The starting design is a 63-residue minibinder that lays its third strand along a strand of its target, 5-carboxymethyl-2-hydroxymuconate isomerase, and rests side chains against a neighbouring helix. All structures and binding outcomes described here are computed, not measured.

Target: MPHLTLEYSANLNTFDAKATLLAINTALAATGHFVEVDIKSRSHRCDTYAVGTASAPRAFVHADLAILSGRPLDTRRELSASVLAVLQARCSAPASDPISPIHREYSRSNAAS

Starting design: SDRDELIEETREIVVENDGKRARLRFELVERPREDGIRRFDITVYDESLTGAPIDEIVYPRAR

The predicted pose of the binder on its target:
Amino acid sequence: MPHLTLEYSANLNTFDAKATLLAINTALAATGHFVEVDIKSRSHRCDTYAVGTASAPRAFVHADLAILSGRPLDTRRELSASVLAVLQARCSAPASDPISPIHREYSRSNAAS
Amino acid sequence: SDRDELIEETREIVVENDGKRARLRFELVERPREDGIRRFDITVYDESLTGAPIDEIVYPRAR
Repeated sequence: MPHLTLEYSANLNTFDAKATLLAINTALAATGHFVEVDIKSRSHRCDTYAVGTASAPRAFVHADLAILSGRPLDTRRELSASVLAVLQARCSAPASDPISPIHREYSRSNAAS
Repeated sequence: SDRDELIEETREIVVENDGKRARLRFELVERPREDGIRRFDITVYDESLTGAPIDEIVYPRAR
């Protein structure tokens, strides 16, 4: 412990899951609440998914963070907020950067600007 | 103590590119304690939780 699982919809073609996992582990390590090597994370790209009932394209990123119980509220808040901050930074990147998990970059092969 | 309150937070961010907007929703939810483990769900998805189209996700232009 801690253990983190990252899942994301396959339509996020430019999402860098490895970089995101490393950023999460780095953020958790920086809190000083863990032995660095004990922080473990993995990802799964979801080829089959649904968000609500709409037929229009939707996308998601989900992190499941597991820690041992017994930490006070302020510590639990710090740890969970650190993960949220990483996801916020990686999902809110400028659209000229193809690593945004909610943004997808399309090449317009048949049209010039 | 930490046992009386579960963490819950929601944030919304508008991302803009080339006049198009995407609304991103971030949810952080602590699950009830179980088996000596605390679990947190941190989820990002579009603002259209109510069925609004995802076409407000901003796509960068190819050069």

Binder Arg38, Phe40, Ile42 and Val44 form backbone hydrogen bonds with target Ile67, Leu65, Ala63 and Val61. Binder Ile7, Phe26 and Leu28 cover the helix, while binder Glu30 forms a salt bridge with target Arg76, and binder Arg31 and Arg39 pair with target Asp64. Each variant is made from, and compared with, the best design so far, called the reference.

After D2W and R61V, the binder is predicted to show a large loss in affinity. Trp2 gives up the contacts Asp2 makes with target Leu73 and Arg76, and the shifted binder loses its Arg31 salt bridge. Position 61 has no steady contact either way.

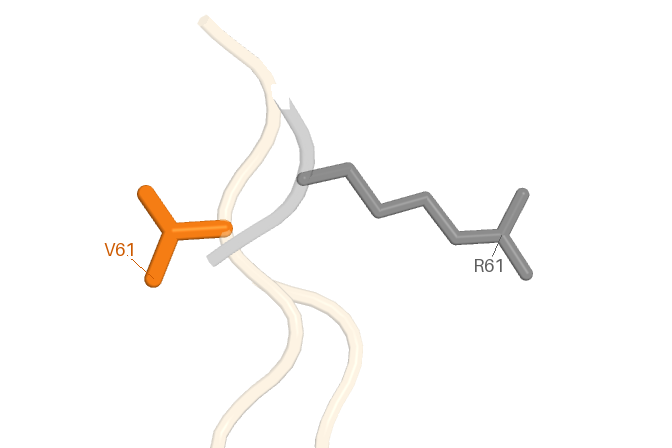
R61V, with the old binder overlaid on the new pose and no target residue nearby; close-ups show old side chains gray, new ones orange and target residues blue. In every panel, a dashed line is a polar contact in that particular model; the text follows the consensus of the predictions, so the two can differ.

In this model, F26K, F40W, D41K and V44L appear to leave the binder far worse at binding. No reliable pose emerges. All four changes alter the central interface, and putting a charge against target Leu84 is one plausible cost.

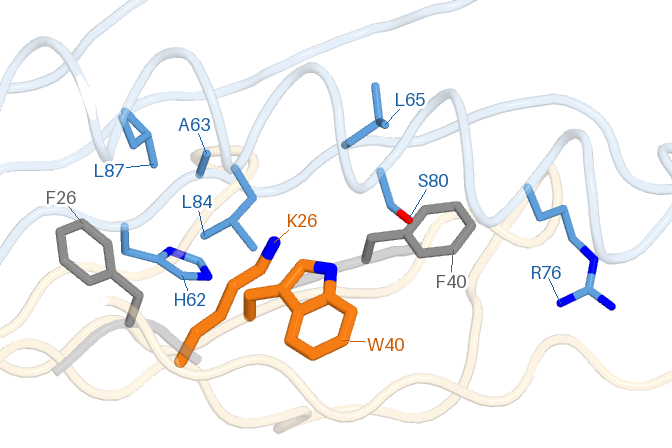
F40W and F26K, overlaid on the earlier pose, near target Leu65, Ser80 and Leu84.

With V15E and R33Y, the binder is expected to bind about as strongly as the reference. It sits differently, losing Val15's packing on target Ser92 and His103 and Arg33's on target Ser69. The contacts do not explain the tie, and the reference stays.

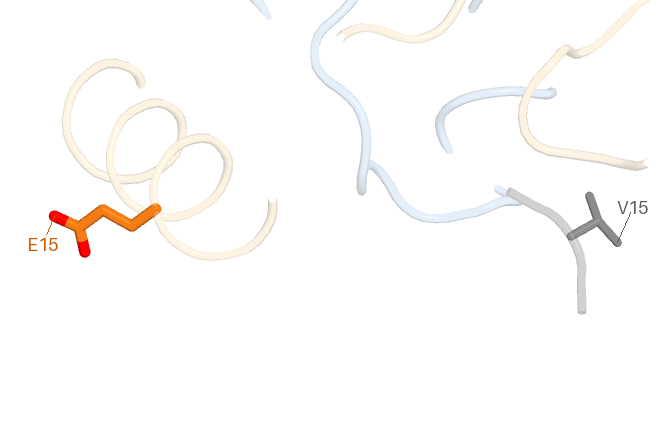
V15E, with the old binder overlaid on the new pose and no target residue nearby.

Between the reference and the variant with L24P and E30D, the better predicted binder is the reference, by far. There, Leu24 touches target Ile102 and Glu30 pairs with target Arg76; the variant cannot be placed with confidence. Proline may disrupt the binder's second strand, and the shorter aspartate may reach its partner poorly.

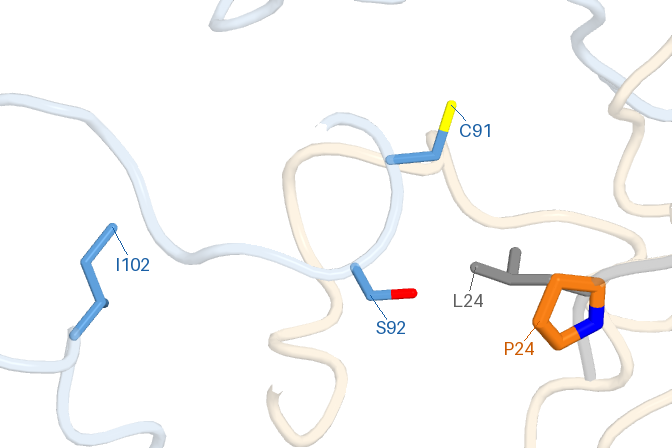
L24P near target Cys91, Ser92 and Ile102.

In silico, affinity declines with F26T and G36H. Thr26 still meets target Leu84 and Gln88, and His36 keeps the backbone bonds to target Ser69. The partners are the same, but threonine probably covers the helix less fully than an aromatic ring.

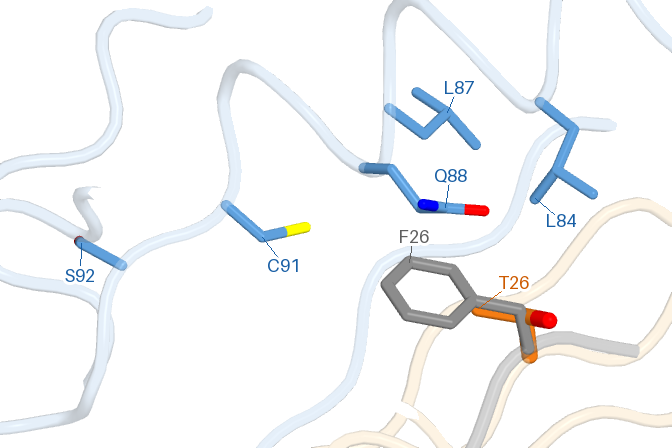
F26T near target Leu84, Leu87 and Gln88.

Carrying A22Q, G36D, V44L and I54Y, the binder is impaired in predicted binding. Leu44 keeps its backbone pairing and touches target Cys91, but loses target Leu87 and Ile102, suggesting that strand-favoring valine fits better. Asp36 preserves its backbone bonds, while positions 22 and 54 lose only glancing contacts.

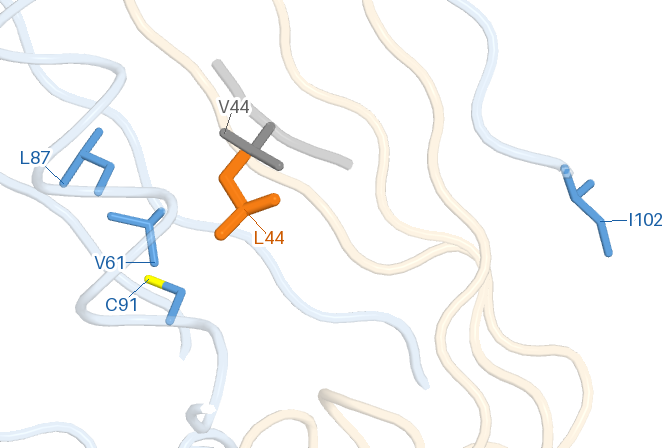
V44L near target Val61, Leu87, Cys91 and Ile102.

After R3L and R31N, computed affinity falls sharply. Asn31 lacks the positive charge that pairs with target Asp64, Leu3 loses a faint contact with target Arg76, and the binder adopts another pose. The salt bridge may help position it.

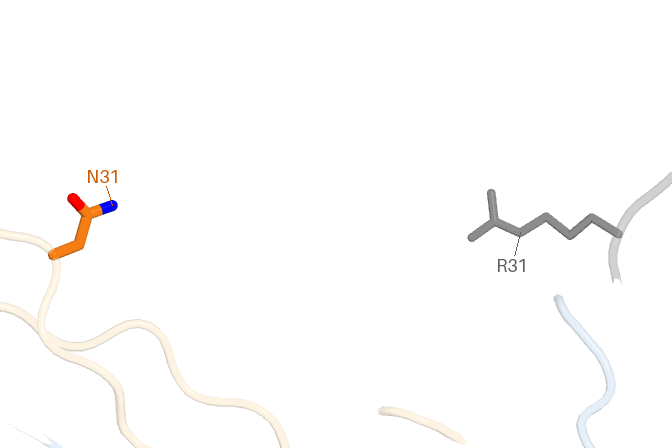
R31N, with the old binder overlaid on the new pose and no target residue nearby.

In this model, F40L and Y59Q appear to leave binding no better or worse. Leu40 keeps target Leu65 but no longer reaches Ile67, Arg76 or Ser80, and binder position 59 stays free. Contacts gained as the pose shifts, including a salt bridge from binder Glu9 to target Arg77, may compensate. Neither change is kept.

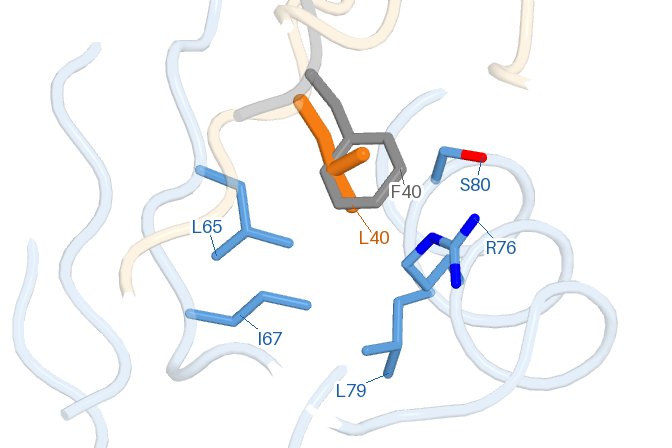
F40L near target Leu65, Ile67, Arg76 and Ser80.

With V15H and G36I, the binder is expected to bind far less strongly. No dependable pose is found, so the cause is uncertain. Histidine replaces a valine resting on target Ser92 and His103, and branched isoleucine may strain the glycine loop that bonds to target Ser69.

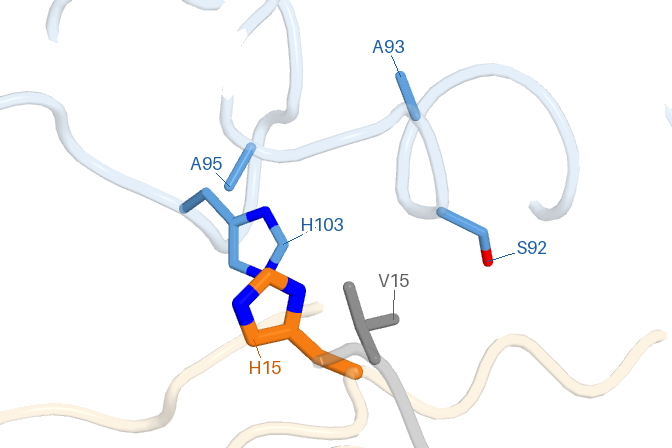
V15H, overlaid on the earlier pose, near target Ser92 and His103.

Between the reference and the variant with I7W and S48I, the better predicted binder is the variant. Trp7 keeps target Leu73 and Arg77, trading packing on Arg76 for a hydrogen bond to Ser80. Position 48 exchanges a bond to target Arg58 for backbone pairing and packing with Pro57. Either change could be responsible, and both enter the new reference.

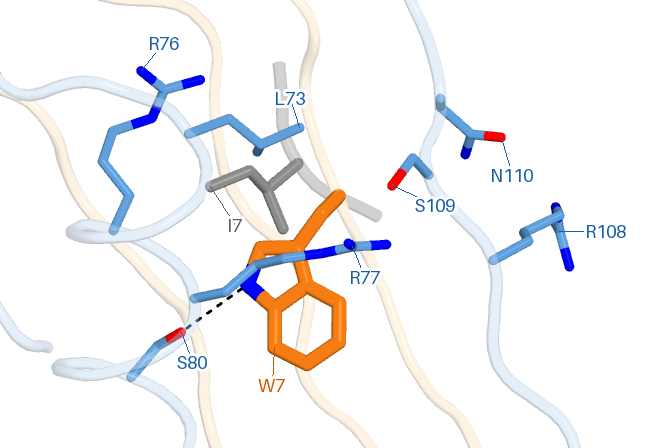
I7W near target Leu73, Arg76, Arg77 and Ser80.

In silico, affinity improves with W7I and D46F. Ile7 resumes its original contacts. Where Asp46 meets only target Ala59, Phe46 keeps that backbone bond and also reaches target Leu12, Phe60, Val61 and Cys91, a nonpolar patch that probably suits a ring better than a charge. The binder's helix gains contacts too, and this variant becomes the reference.

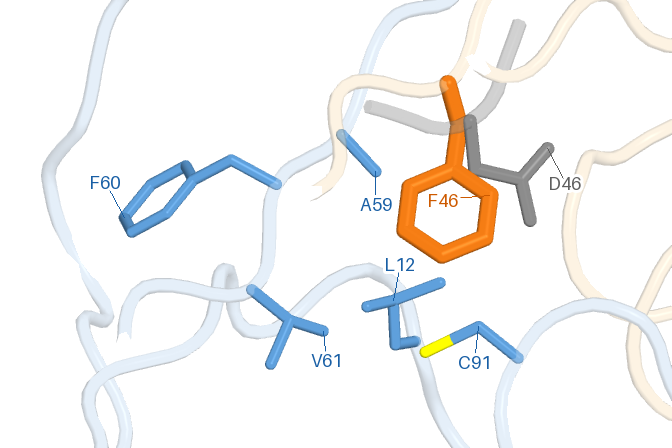
D46F near target Leu12, Ala59, Phe60, Val61 and Cys91.

Carrying F26K and I54T, the binder is predicted to be weaker than the reference. Lys26 adds a hydrogen bond to target Gln88 but brings charge near Leu84, while Thr54 loses isoleucine's packing on target Asn11, Arg58 and Ala59. Both sites may prefer nonpolar side chains.

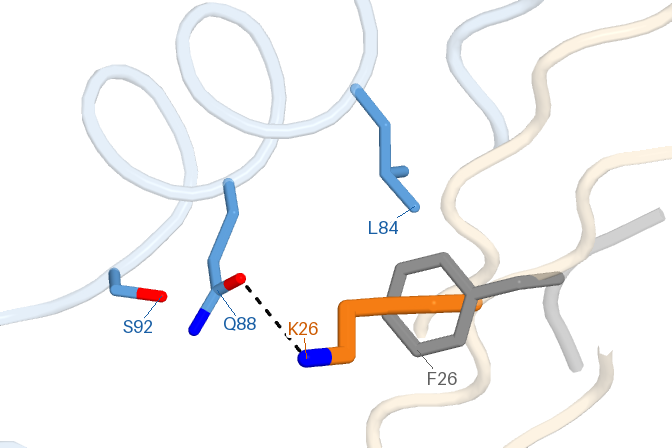
F26K near target Leu84, Gln88 and Ser92.

After I37H and F40L, the binder shows a loss in modelled affinity. His37 leaves target Met1 for Ile67, Leu68 and Ser69, and Leu40 again retains only target Leu65. The missing ring may matter here because the salt bridge gained in the earlier F40L variant does not appear, though His37 could also contribute.

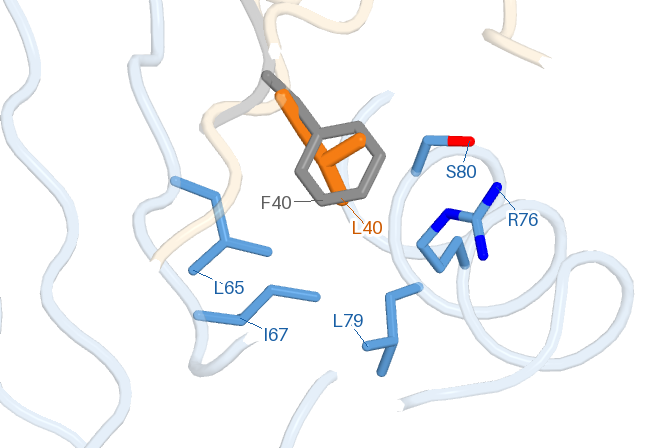
F40L near target Leu65, Ile67, Arg76 and Ser80.

In this model, I7N, E16L, R38Y and D41N appear to leave binding far worse. Asn7 loses target Leu73 and Arg76, and Asn41 touches target His62 without aspartate's hydrogen bond. These losses may outweigh Tyr38's new hydrogen bond to target Arg76 and Leu16's packing on target Ile99.

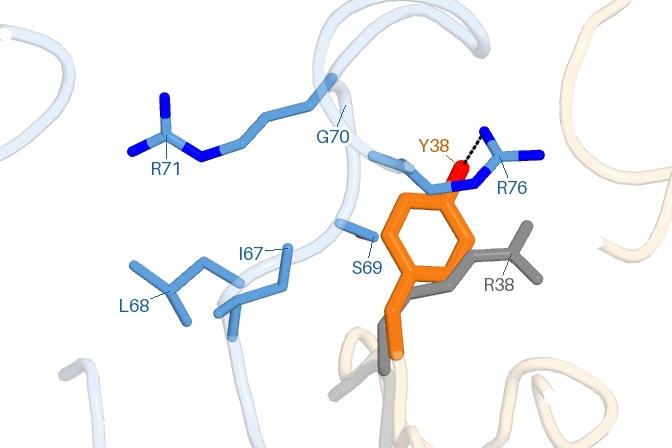
R38Y near target Ile67, Ser69 and Arg76.

With F46M and D55S, the binder is expected to bind about as strongly as before. Met46 keeps target Leu12, Ala59 and Cys91 and trades Phe60 and Val61 for Ile99, while Ser55 lets go of target Asn13. Another large nonpolar side chain seems to serve at position 46, but the reference stays.

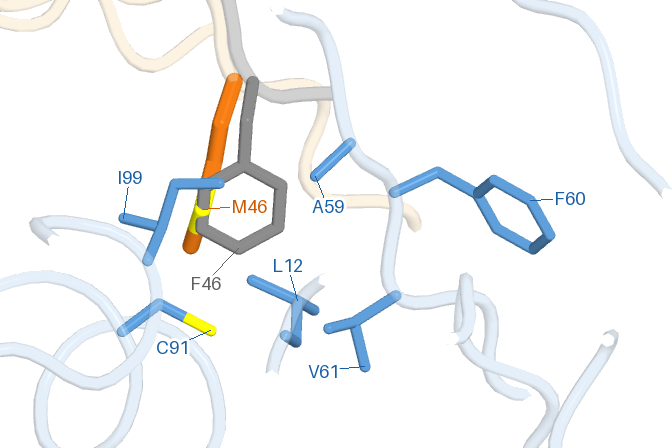
F46M near target Leu12, Ala59, Cys91 and Ile99.

Between the reference and the variant with T43V and Y59F, neither is predicted to bind better. Val43 rests on target His62 as threonine does. Phe59 leaves target Thr14 for Leu12, Phe15 and Cys91, yet this added packing brings no clear net benefit, and the changes are dropped.

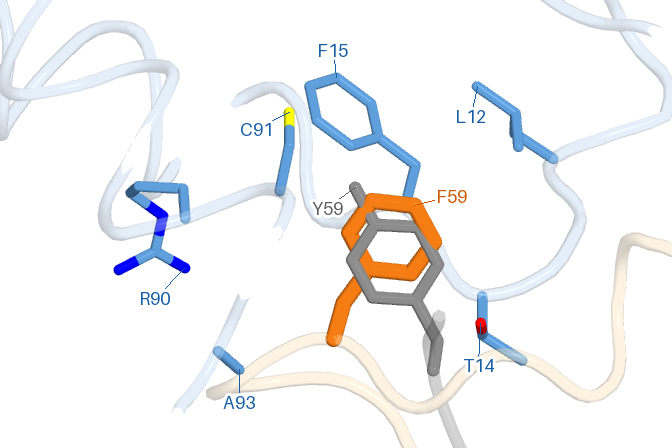
Y59F near target Leu12, Thr14, Phe15 and Cys91.

In silico, the variant with R11K and I13M is on par with the reference. Marginal contacts become firmer: Lys11 touches target Leu84 and bonds to Gln88, which binder Met13 also meets. Packing lost at target Ser80 and Asn13 may offset this, and the reference holds.

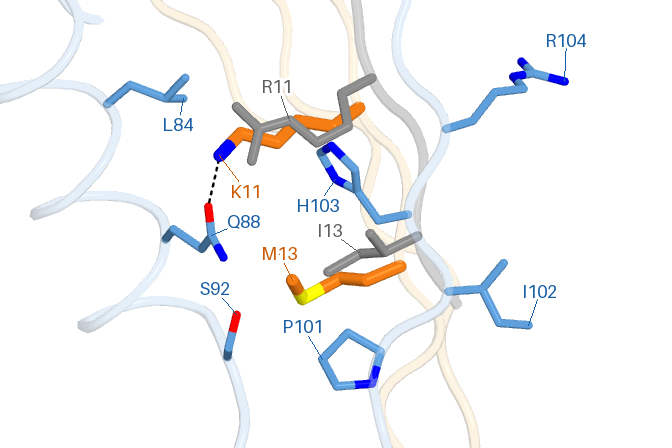
R11K and I13M near target Leu84, Gln88 and Ser92.

Carrying L6P, R33E, I48S and Y59F, the binder is improved in predicted binding. Glu33 adds a hydrogen bond to target Ser69. Phe59 reaches target Leu12, Phe15 and Cys91, this time also keeping Thr14 and making a backbone hydrogen bond to it. Ser48 holds target Pro57 as isoleucine does, and position 6 remains out of contact. All four changes are kept, and the earlier tie involving Y59F cautions against crediting it alone.

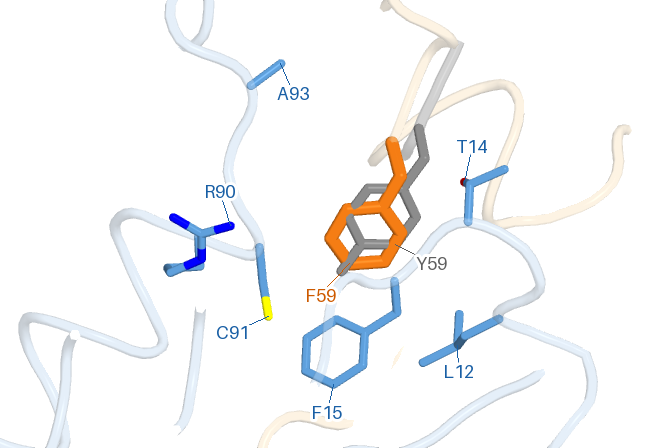
Y59F near target Leu12, Thr14, Phe15 and Cys91.

This variant is the best overall. It differs from the start by L6P, R33E, D46F and Y59F, and is predicted to bind far better, with a confidently modelled interface.

Final design: SDRDEPIEETREIVVENDGKRARLRFELVERPEEDGIRRFDITVYFESLTGAPIDEIVFPRAR

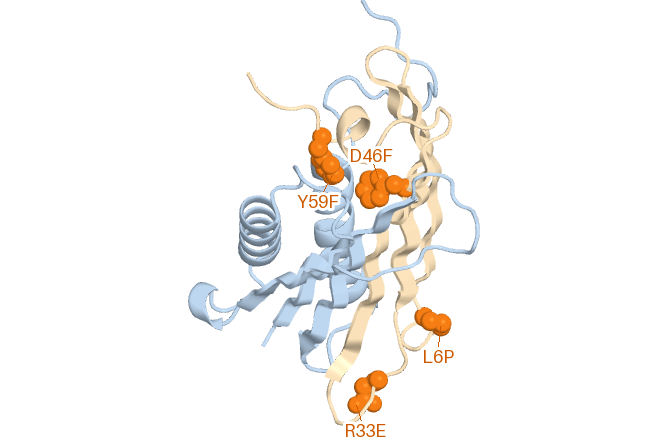
The final complex, with the target pale blue, the binder pale orange and side chains that differ from the start as orange spheres.

The predictions favor a binder strand paired with the target from Pro57 to Ile67, carrying nonpolar side chains at binder positions 40, 42, 44 and 46. Phenylalanine is the safer choice at 40, branched isoleucine and valine occupy 42 and 44, and phenylalanine or methionine suits 46. Nonpolar binder residues at 7, 26 and 28 cover the target helix, and those at 54 and 59 meet the patch around target Leu12. Around this core, the favored designs keep binder Glu30 opposite target Arg76, binder Arg31 and Arg39 opposite target Asp64, and binder Asp41 bonded to target His62. Although the changes come in groups, the predictions argue against polar residues at binder positions 7 and 26, leucine at 44, proline in the second strand and removing the charge at 31.